A binder for this site on the ArnR1-like winged helix-turn-helix domain-containing protein of Geoglobus acetivorans has to reconcile two kinds of chemistry. The largely helical surface offers methionines, leucines and aromatic rings that favor burial, but among them stand lysines, arginines and glutamates that need water or a polar partner. The problem is to cover the first group while accommodating the second.

The target sequence is: MKKRSELEIMISILEIARDEVLKTRIVYGSNLNFKIATRYIDRLSEMELIMKYRKEGKTYYKTTEKGLKFIRKYKEMF

The starting binder, a nanobody (VHH), is: DVQLVESGGGLVQPGGSLRLSCAASESISKIFLLAWYRQGPGEQRELVAVIVGERSTAYADSVKGRFTISRDNAKNMVYLLMSNLRPEDTAVYYCNRFEAEPWGQGTQVTVSS

Backbone model:
Amino acid sequence: MKKRSELEIMISILEIARDEVLKTRIVYGSNLNFKIATRYIDRLSEMELIMKYRKEGKTYYKTTEKGLKFIRKYKEMF
Amino acid sequence: DVQLVESGGGLVQPGGSLRLSCAASESISKIFLLAWYRQGPGEQRELVAVIVGERSTAYADSVKGRFTISRDNAKNMVYLLMSNLRPEDTAVYYCNRFEAEPWGQGTQVTVSS
């Protein structure tokens, strides 16, 4: 099994978060550990590709409009 | 607000090579993703090459094996080395942090038979 690139990991996270999710869903869905997933989420948030917000005492994550464009542009490369 | 200025384009024969440069107005060392795009006549702007972090790269299938993206954080430069150029590579090439406004003016690459 070949190692995923950083770009492939970013895309995986954005795909999982198309619908509002908790961080644990991202961690398990992207096959990462908590520390690595947090680092990617922070970078994606800084790039405004994913947003986080509080709702009913929990922190949720959702891919932004810019994040959806990022996924589309990535896929168009192939 | 980081400005990216493209240069190094020109007229080249098929099979030729060019190196495009992208000069940043501020340090790029903290910029996680840098990319080259291109836009042909009447076309949408398309992503051509991406560098993530220091060394993780990805390329569009149309240029894989012919183009190389790199970055030099000390010089605040991003490069696109293009080799074995084809007429279909003719486009305005842009450097960007990923779909970030404003776009630079770009640099024209023309590959003519």

None of the binders described here has been made or assayed, so all structures and effects on binding are predictions. Residues are numbered sequentially along each chain, without an antibody numbering scheme.

The starting nanobody uses both its loops and its framework. CDR1 meets target M10, R43, M47 and F70, CDR2 lies against E6 and L7, and CDR3 reaches L49, K69, F70 and K73. The framework contacts target K73, M77 and F78. Each candidate carries one swap and is compared with the template, the best design up to that point.

## Candidate 1: F32W

With F32W in CDR1, predicted affinity increases. The binder's phenylalanine rests against target M10 and R43; tryptophan keeps both and extends to Y40, L44 and M47. The larger indole probably covers more of this patch, which combines nonpolar side chains with an arginine able to lie along an aromatic face. This candidate becomes the template.

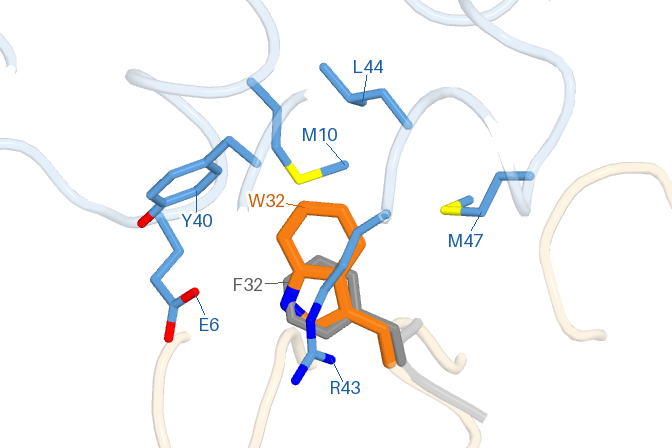
F32W beside target M10, Y40, R43, L44 and M47, with the old side chain in gray, the new one in orange and target residues in blue. The close-ups each come from a single predicted structure, whose polar contacts are dashed; the description keeps to bonds found in a majority of the models.

## Candidate 2: Y59I

The CDR2 swap Y59I is predicted to be neutral. Tyrosine only grazes target M77 and F78, and the branched isoleucine comes no closer to engaging them. Binder W32 gains a hydrogen bond to target E6, without evident benefit, and the template stands.

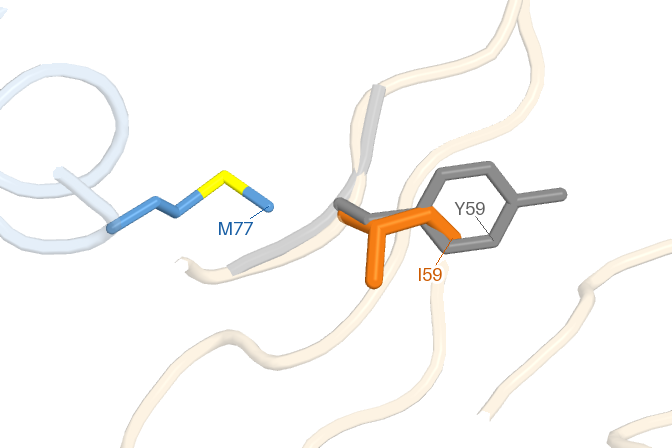
Y59I near target M77.

## Candidate 3: Y59E

Y59E leaves predicted binding essentially unchanged. Glutamate has the same marginal contact with target M77 and F78, and binder W32 again forms a hydrogen bond to target E6. A charge would be costly if buried against nonpolar residues, so position 59 probably stays exposed to water. The swap is not kept.

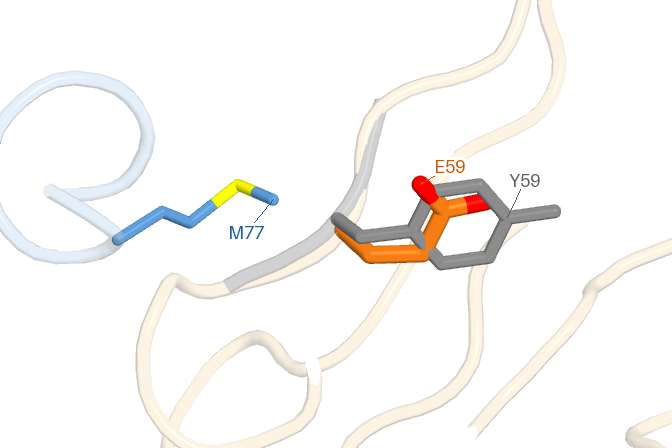
Y59E near target M77.

## Candidate 4: Y59M

Computed binding holds about level with Y59M. Methionine is flexible and can adapt to an uneven nonpolar surface, yet it merely brushes target M77 and F78, as tyrosine does. Tyrosine stays in the template.

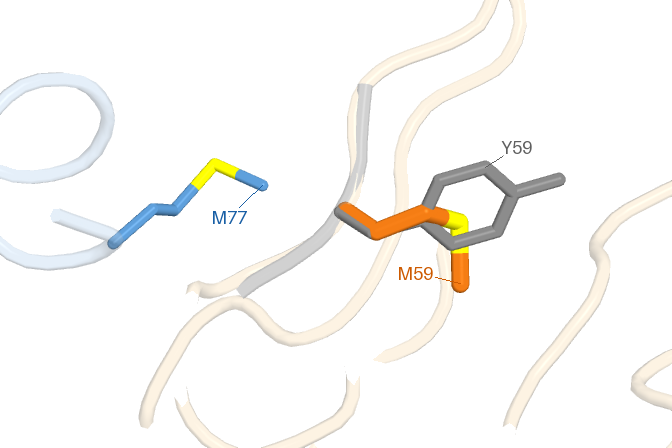
Y59M near target M77.

## Candidate 5: F98A

F98A, in CDR3, is predicted to strengthen binding. The phenylalanine lies against target L49, K66, F70 and K73, whereas alanine makes only glancing contact with M47 and Y74. Elsewhere, binder L33 and L47 settle against target Y74, and binder Y37 hydrogen-bonds to it. In exchange, the framework loses the backbone hydrogen bonds from R45 to target K73 and from D61 to target M77, along with the contact between A60 and M77.

The bulky ring may have been holding the rest of the binder away from a better fit. A side chain with extensive contacts is thus not necessarily a helpful one. The template now carries F32W/F98A.

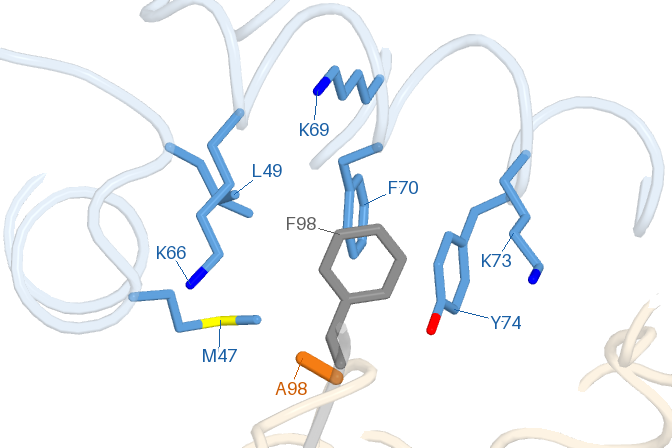
F98A among target M47, L49, K66, K69, F70, K73 and Y74.

## Candidate 6: A100G

Predicted affinity decreases sharply with A100G. Neither residue at this CDR3 position makes a lasting target contact. Binder L33 loses target M47, E99 gives up packing against target K73 and meets K66, and Y37 reaches K73. Glycine may loosen the loop and unsettle its neighbors, although the contacts hardly account for so large an effect. Alanine is retained.

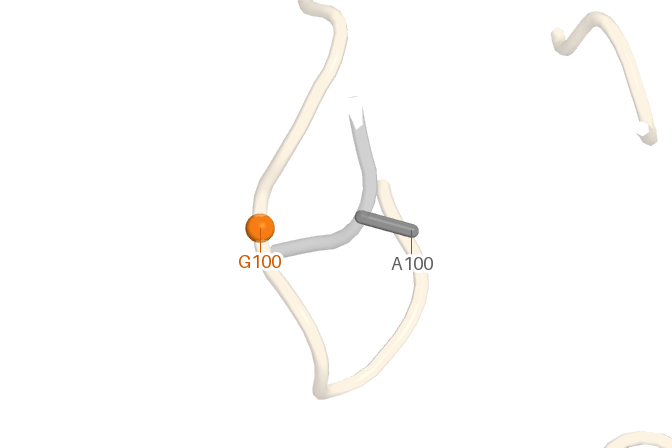
A100G, with no target residue near enough to be drawn.

## Candidate 7: Y59R

Y59R is predicted to be neutral. Arginine, like tyrosine, just skims target M77. Tolerance of either charge supports the view that position 59 lies outside the working interface, and the template is unaltered.

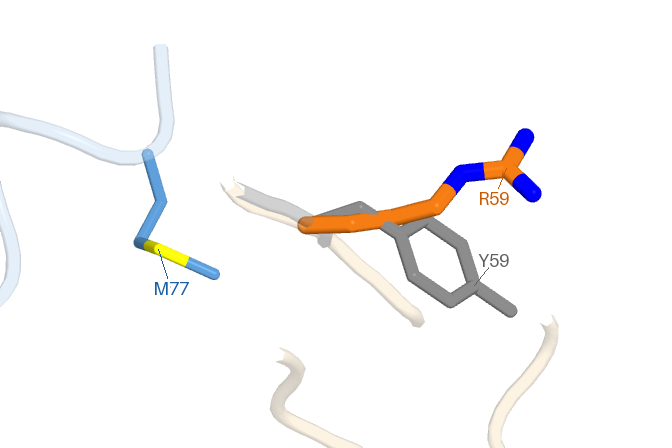
Y59R near target M77.

## Candidate 8: S56A

S56A, in CDR2, is predicted to be strongly deleterious. Serine sits against target E6 and hydrogen-bonds to its backbone, while alanine retains only a faint contact with S5 and E6. Near the start of a helix, backbone groups often lack partners, and a small hydroxyl is well suited to supply one. Losing that bond is the likely cause, and a new contact between binder V52 and target L7 does not compensate. Serine stays.

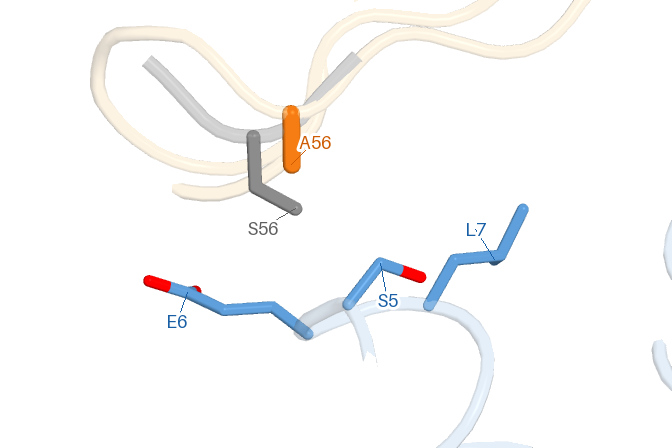
S56A beside target S5, E6 and L7.

## Candidate 9: W32Y

With W32Y, computed binding goes down. Tyrosine keeps target M10 and R43 and adds hydrogen bonds to E6 and R43, but it gives up Y40, L44 and M47. Phenylalanine also falls short of tryptophan here, which suggests that broad aromatic coverage is worth more than polar bonds that must compete with water. The template keeps W32.

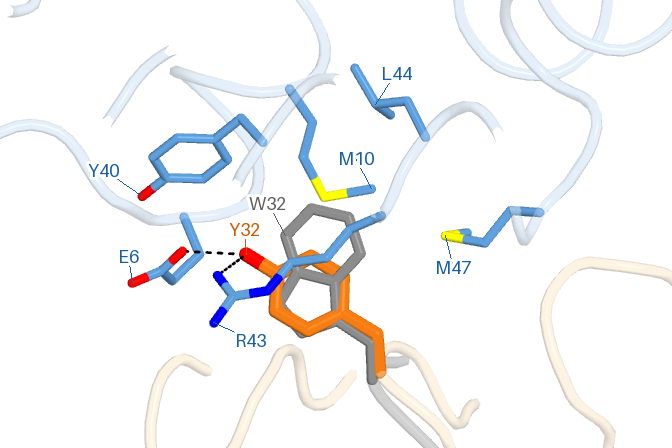
W32Y among target E6, M10, Y40, R43, L44 and M47.

## Candidate 10: E99Q

E99Q, in CDR3, is predicted to weaken binding. In this template the glutamate lies along target K73 and forms a salt bridge with it. Glutamine preserves the shape and the packing but cannot make the ion pair, which points to the charge as the useful feature. Binder R45 regains its backbone hydrogen bond to K73, but the swap is not adopted.

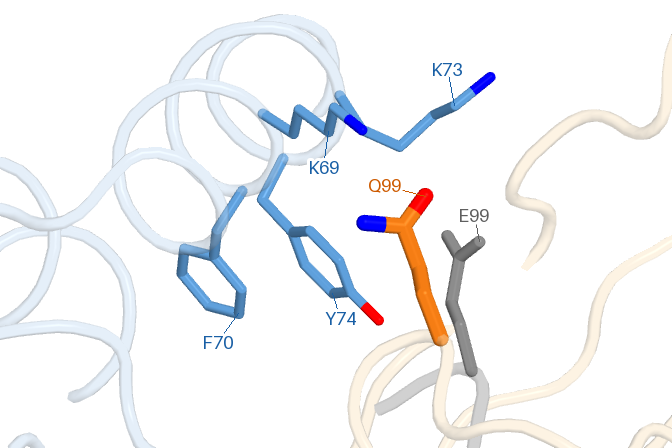
E99Q beside target K69, F70, K73 and Y74.

## Candidate 11: A58G

Predicted binding is greatly reduced by A58G in CDR2. The alanine methyl presses against target M77, a contact that nearly vanishes with glycine. The loss of a close nonpolar fit, perhaps compounded by a more flexible backbone, may explain the result. A hydrogen bond gained between binder W32 and target E6 does not offset it, and A58 remains.

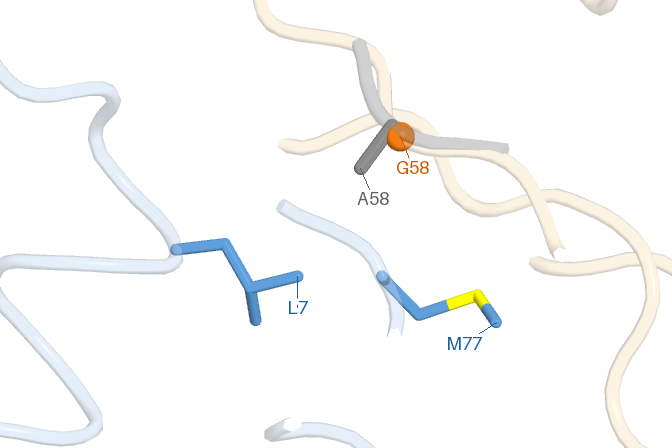
A58G beside target L7 and M77.

## Candidate 12: E99P

For E99P, predicted affinity decreases. Proline contacts target M47 in place of K73, and the salt bridge disappears. Its ring also restricts the CDR3 backbone, but the feature it shares with glutamine is the missing negative charge, making that the simpler explanation. Glutamate is kept.

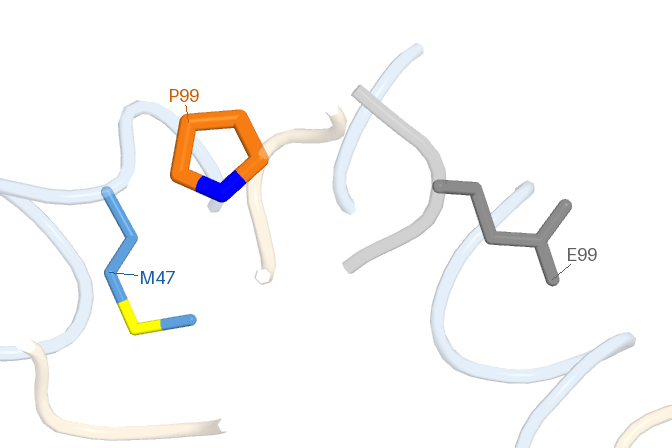
E99P near target M47, with the old binder superimposed on the new pose.

## Candidate 13: Y59F

Removing the hydroxyl through Y59F has no appreciable effect on computed binding. Both rings make only fleeting contact with target M77. Aliphatic, aromatic and charged replacements all behave alike at position 59, and the template keeps its tyrosine.

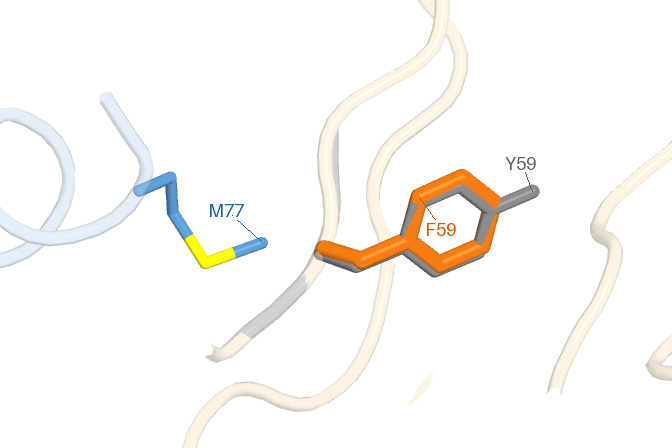
Y59F near target M77.

## Candidate 14: V50I

V50I, in CDR2, is predicted to be beneficial. Valine scarcely reaches target Y74 and M77; isoleucine, one carbon longer, fits against both and against L7, apparently filling a nonpolar gap.

The surroundings adjust as well. Binder L47 gains target F70, V52 trades target M10 for L7, and R45 recovers its backbone hydrogen bond to target K73, while L33 and Y37 let go of target Y74. The template becomes F32W/V50I/F98A.

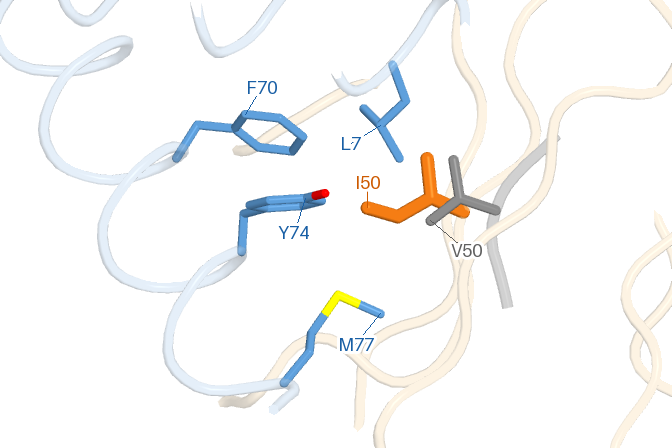
V50I among target L7, F70, Y74 and M77.

## Candidate 15: E99K

Computed binding goes down steeply with E99K. The template's glutamate now rests against target K69 and F70, but the lysine variant yields no reliable binding pose, so its contacts cannot be described. Repulsion from target K66, K69 and K73 is a plausible cause, consistent with charge reversal costing more than charge removal. The swap is discarded.

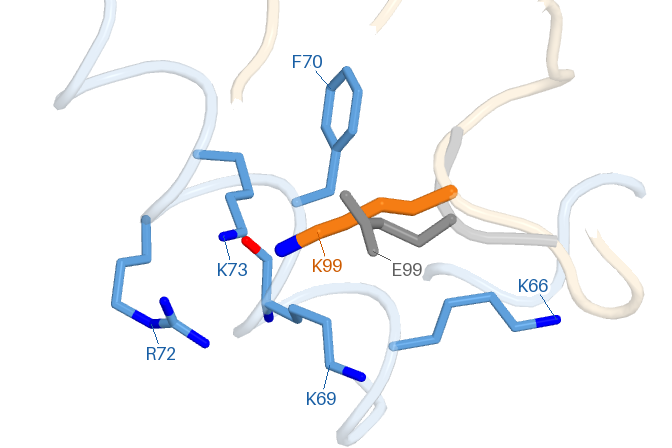
E99K near target K66, K69, F70, R72 and K73, with the variant superimposed on the earlier design's pose.

## Candidate 16: R97L

R97L, in CDR3, is predicted to weaken binding severely. Neither arginine nor leucine holds a steady target contact, yet the binder shifts on the site. Its W32 leaves target M10, Y40 and R43, while V52 meets target M47 and F70, and S56 hydrogen-bonds to target E6. The arginine may support the loop arrangement from within the binder, though the contacts do not establish this. R97 is retained.

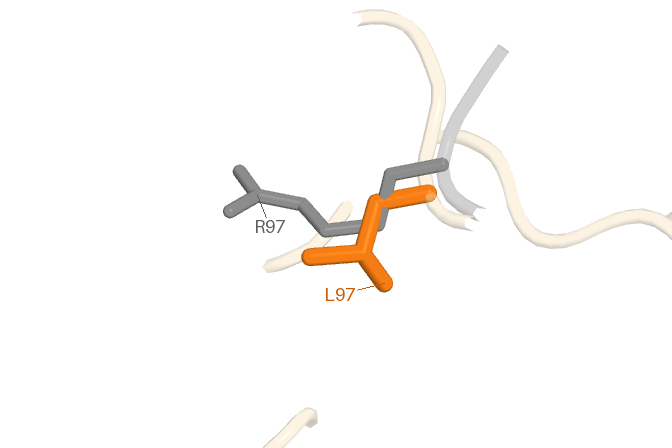
R97L, with the old binder superimposed on the new pose and no target residue near enough to be drawn.

## Candidate 17: G53R

Predicted binding is improved by G53R in CDR2. Glycine hardly engages target E6, whereas arginine forms a salt bridge with it. This ion pair probably outweighs the cost of approaching target R39, which is also positive. Binder W32 moves onto R39 and away from target M10, L44 and M47, while binder V52 picks up M10. The swap joins the template.

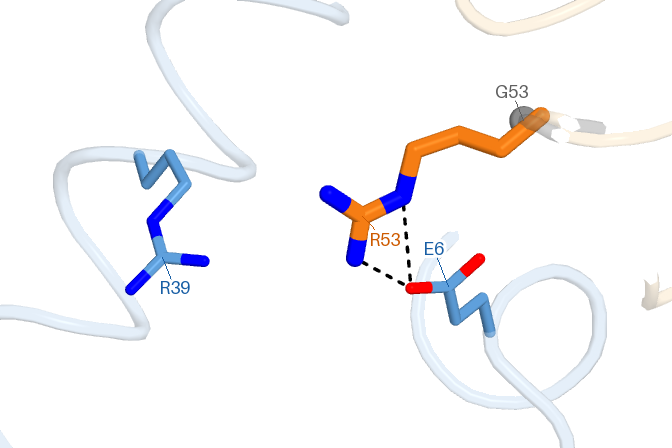
G53R beside target E6 and R39.

## Candidate 18: K30R

K30R, in CDR1, leaves predicted affinity about where it was. Lysine has only a tenuous contact with target R43, and arginine brings its positive charge near that residue without gaining a favorable interaction. Any repulsion seems mild, perhaps because water screens it. The template keeps K30.

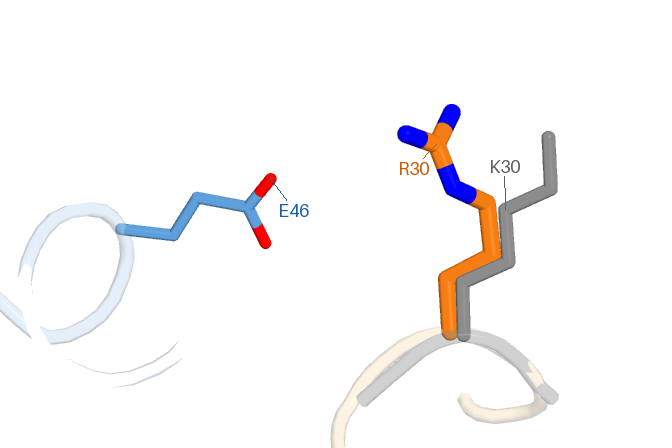
K30R near target E46.

## Candidate 19: V52H

The CDR2 swap V52H is predicted to be deleterious. Valine nestles against target E6, L7 and M10; histidine loses L7. Binder L33 takes up L7, but binder L47 loses target F70, and W32 exchanges target R39 and Y40 for M47 and a hydrogen bond to E46. The larger, more polar ring seems to fit poorly and displace its neighbors, so valine stays.

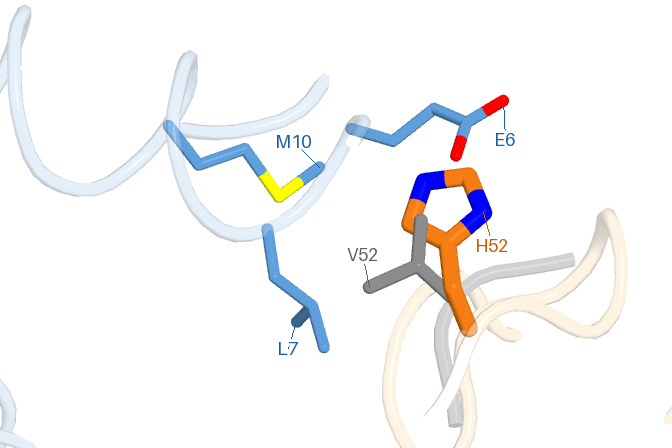
V52H beside target E6, L7 and M10.

## What the target asks of a binder

The best design overall is candidate 17, which carries F32W/V50I/G53R/F98A. Its interface is modelled with confidence, and its predicted binding is far stronger than that of the starting nanobody.

Its sequence is: DVQLVESGGGLVQPGGSLRLSCAASESISKIWLLAWYRQGPGEQRELVAIIVRERSTAYADSVKGRFTISRDNAKNMVYLLMSNLRPEDTAVYYCNRAEAEPWGQGTQVTVSS

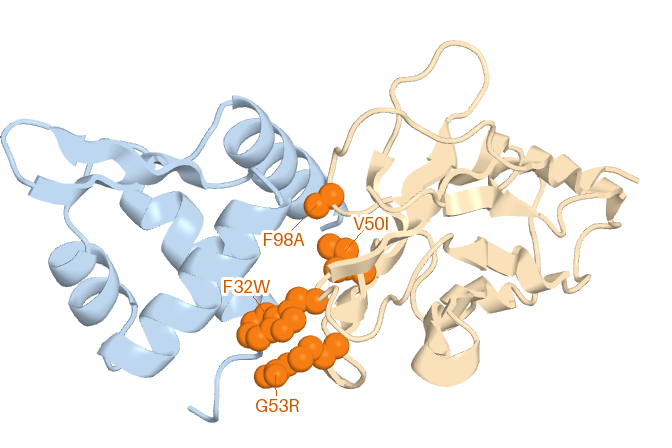
The final complex, with the target in pale blue, the binder in pale orange and side chains that differ from the start as orange spheres.

The predictions favor a closely fitted nonpolar center. Binder I50 and V52 together cover target L7, M10, Y74 and M77, flanked by L33 against target M10, M47 and F70 and by L47 against target F70, K73, Y74 and M77. Size is best matched position by position: tryptophan at 32, finally lying against target R39, Y40 and R43, isoleucine at 50, valine at 52 and alanine at 98.

Around this center, the predictions favor complementary charges, with arginine at binder position 53 for target E6 and glutamate at 99 for the lysines, pairing with K69 in the final model. Binder R45 and D61 add backbone hydrogen bonds to target K73 and M77. Binder S56, A58, R97 and A100 are best preserved, even though the final model shows no firm target contact for them, while changes at 59 and K30R offer no computed gain.

The features to avoid, by these predictions, are a smaller ring at 32, histidine at 52, phenylalanine at 98, loss of the hydroxyl at 56, glycine at 58 or 100, leucine at 97, and an uncharged or, above all, positive residue at 99.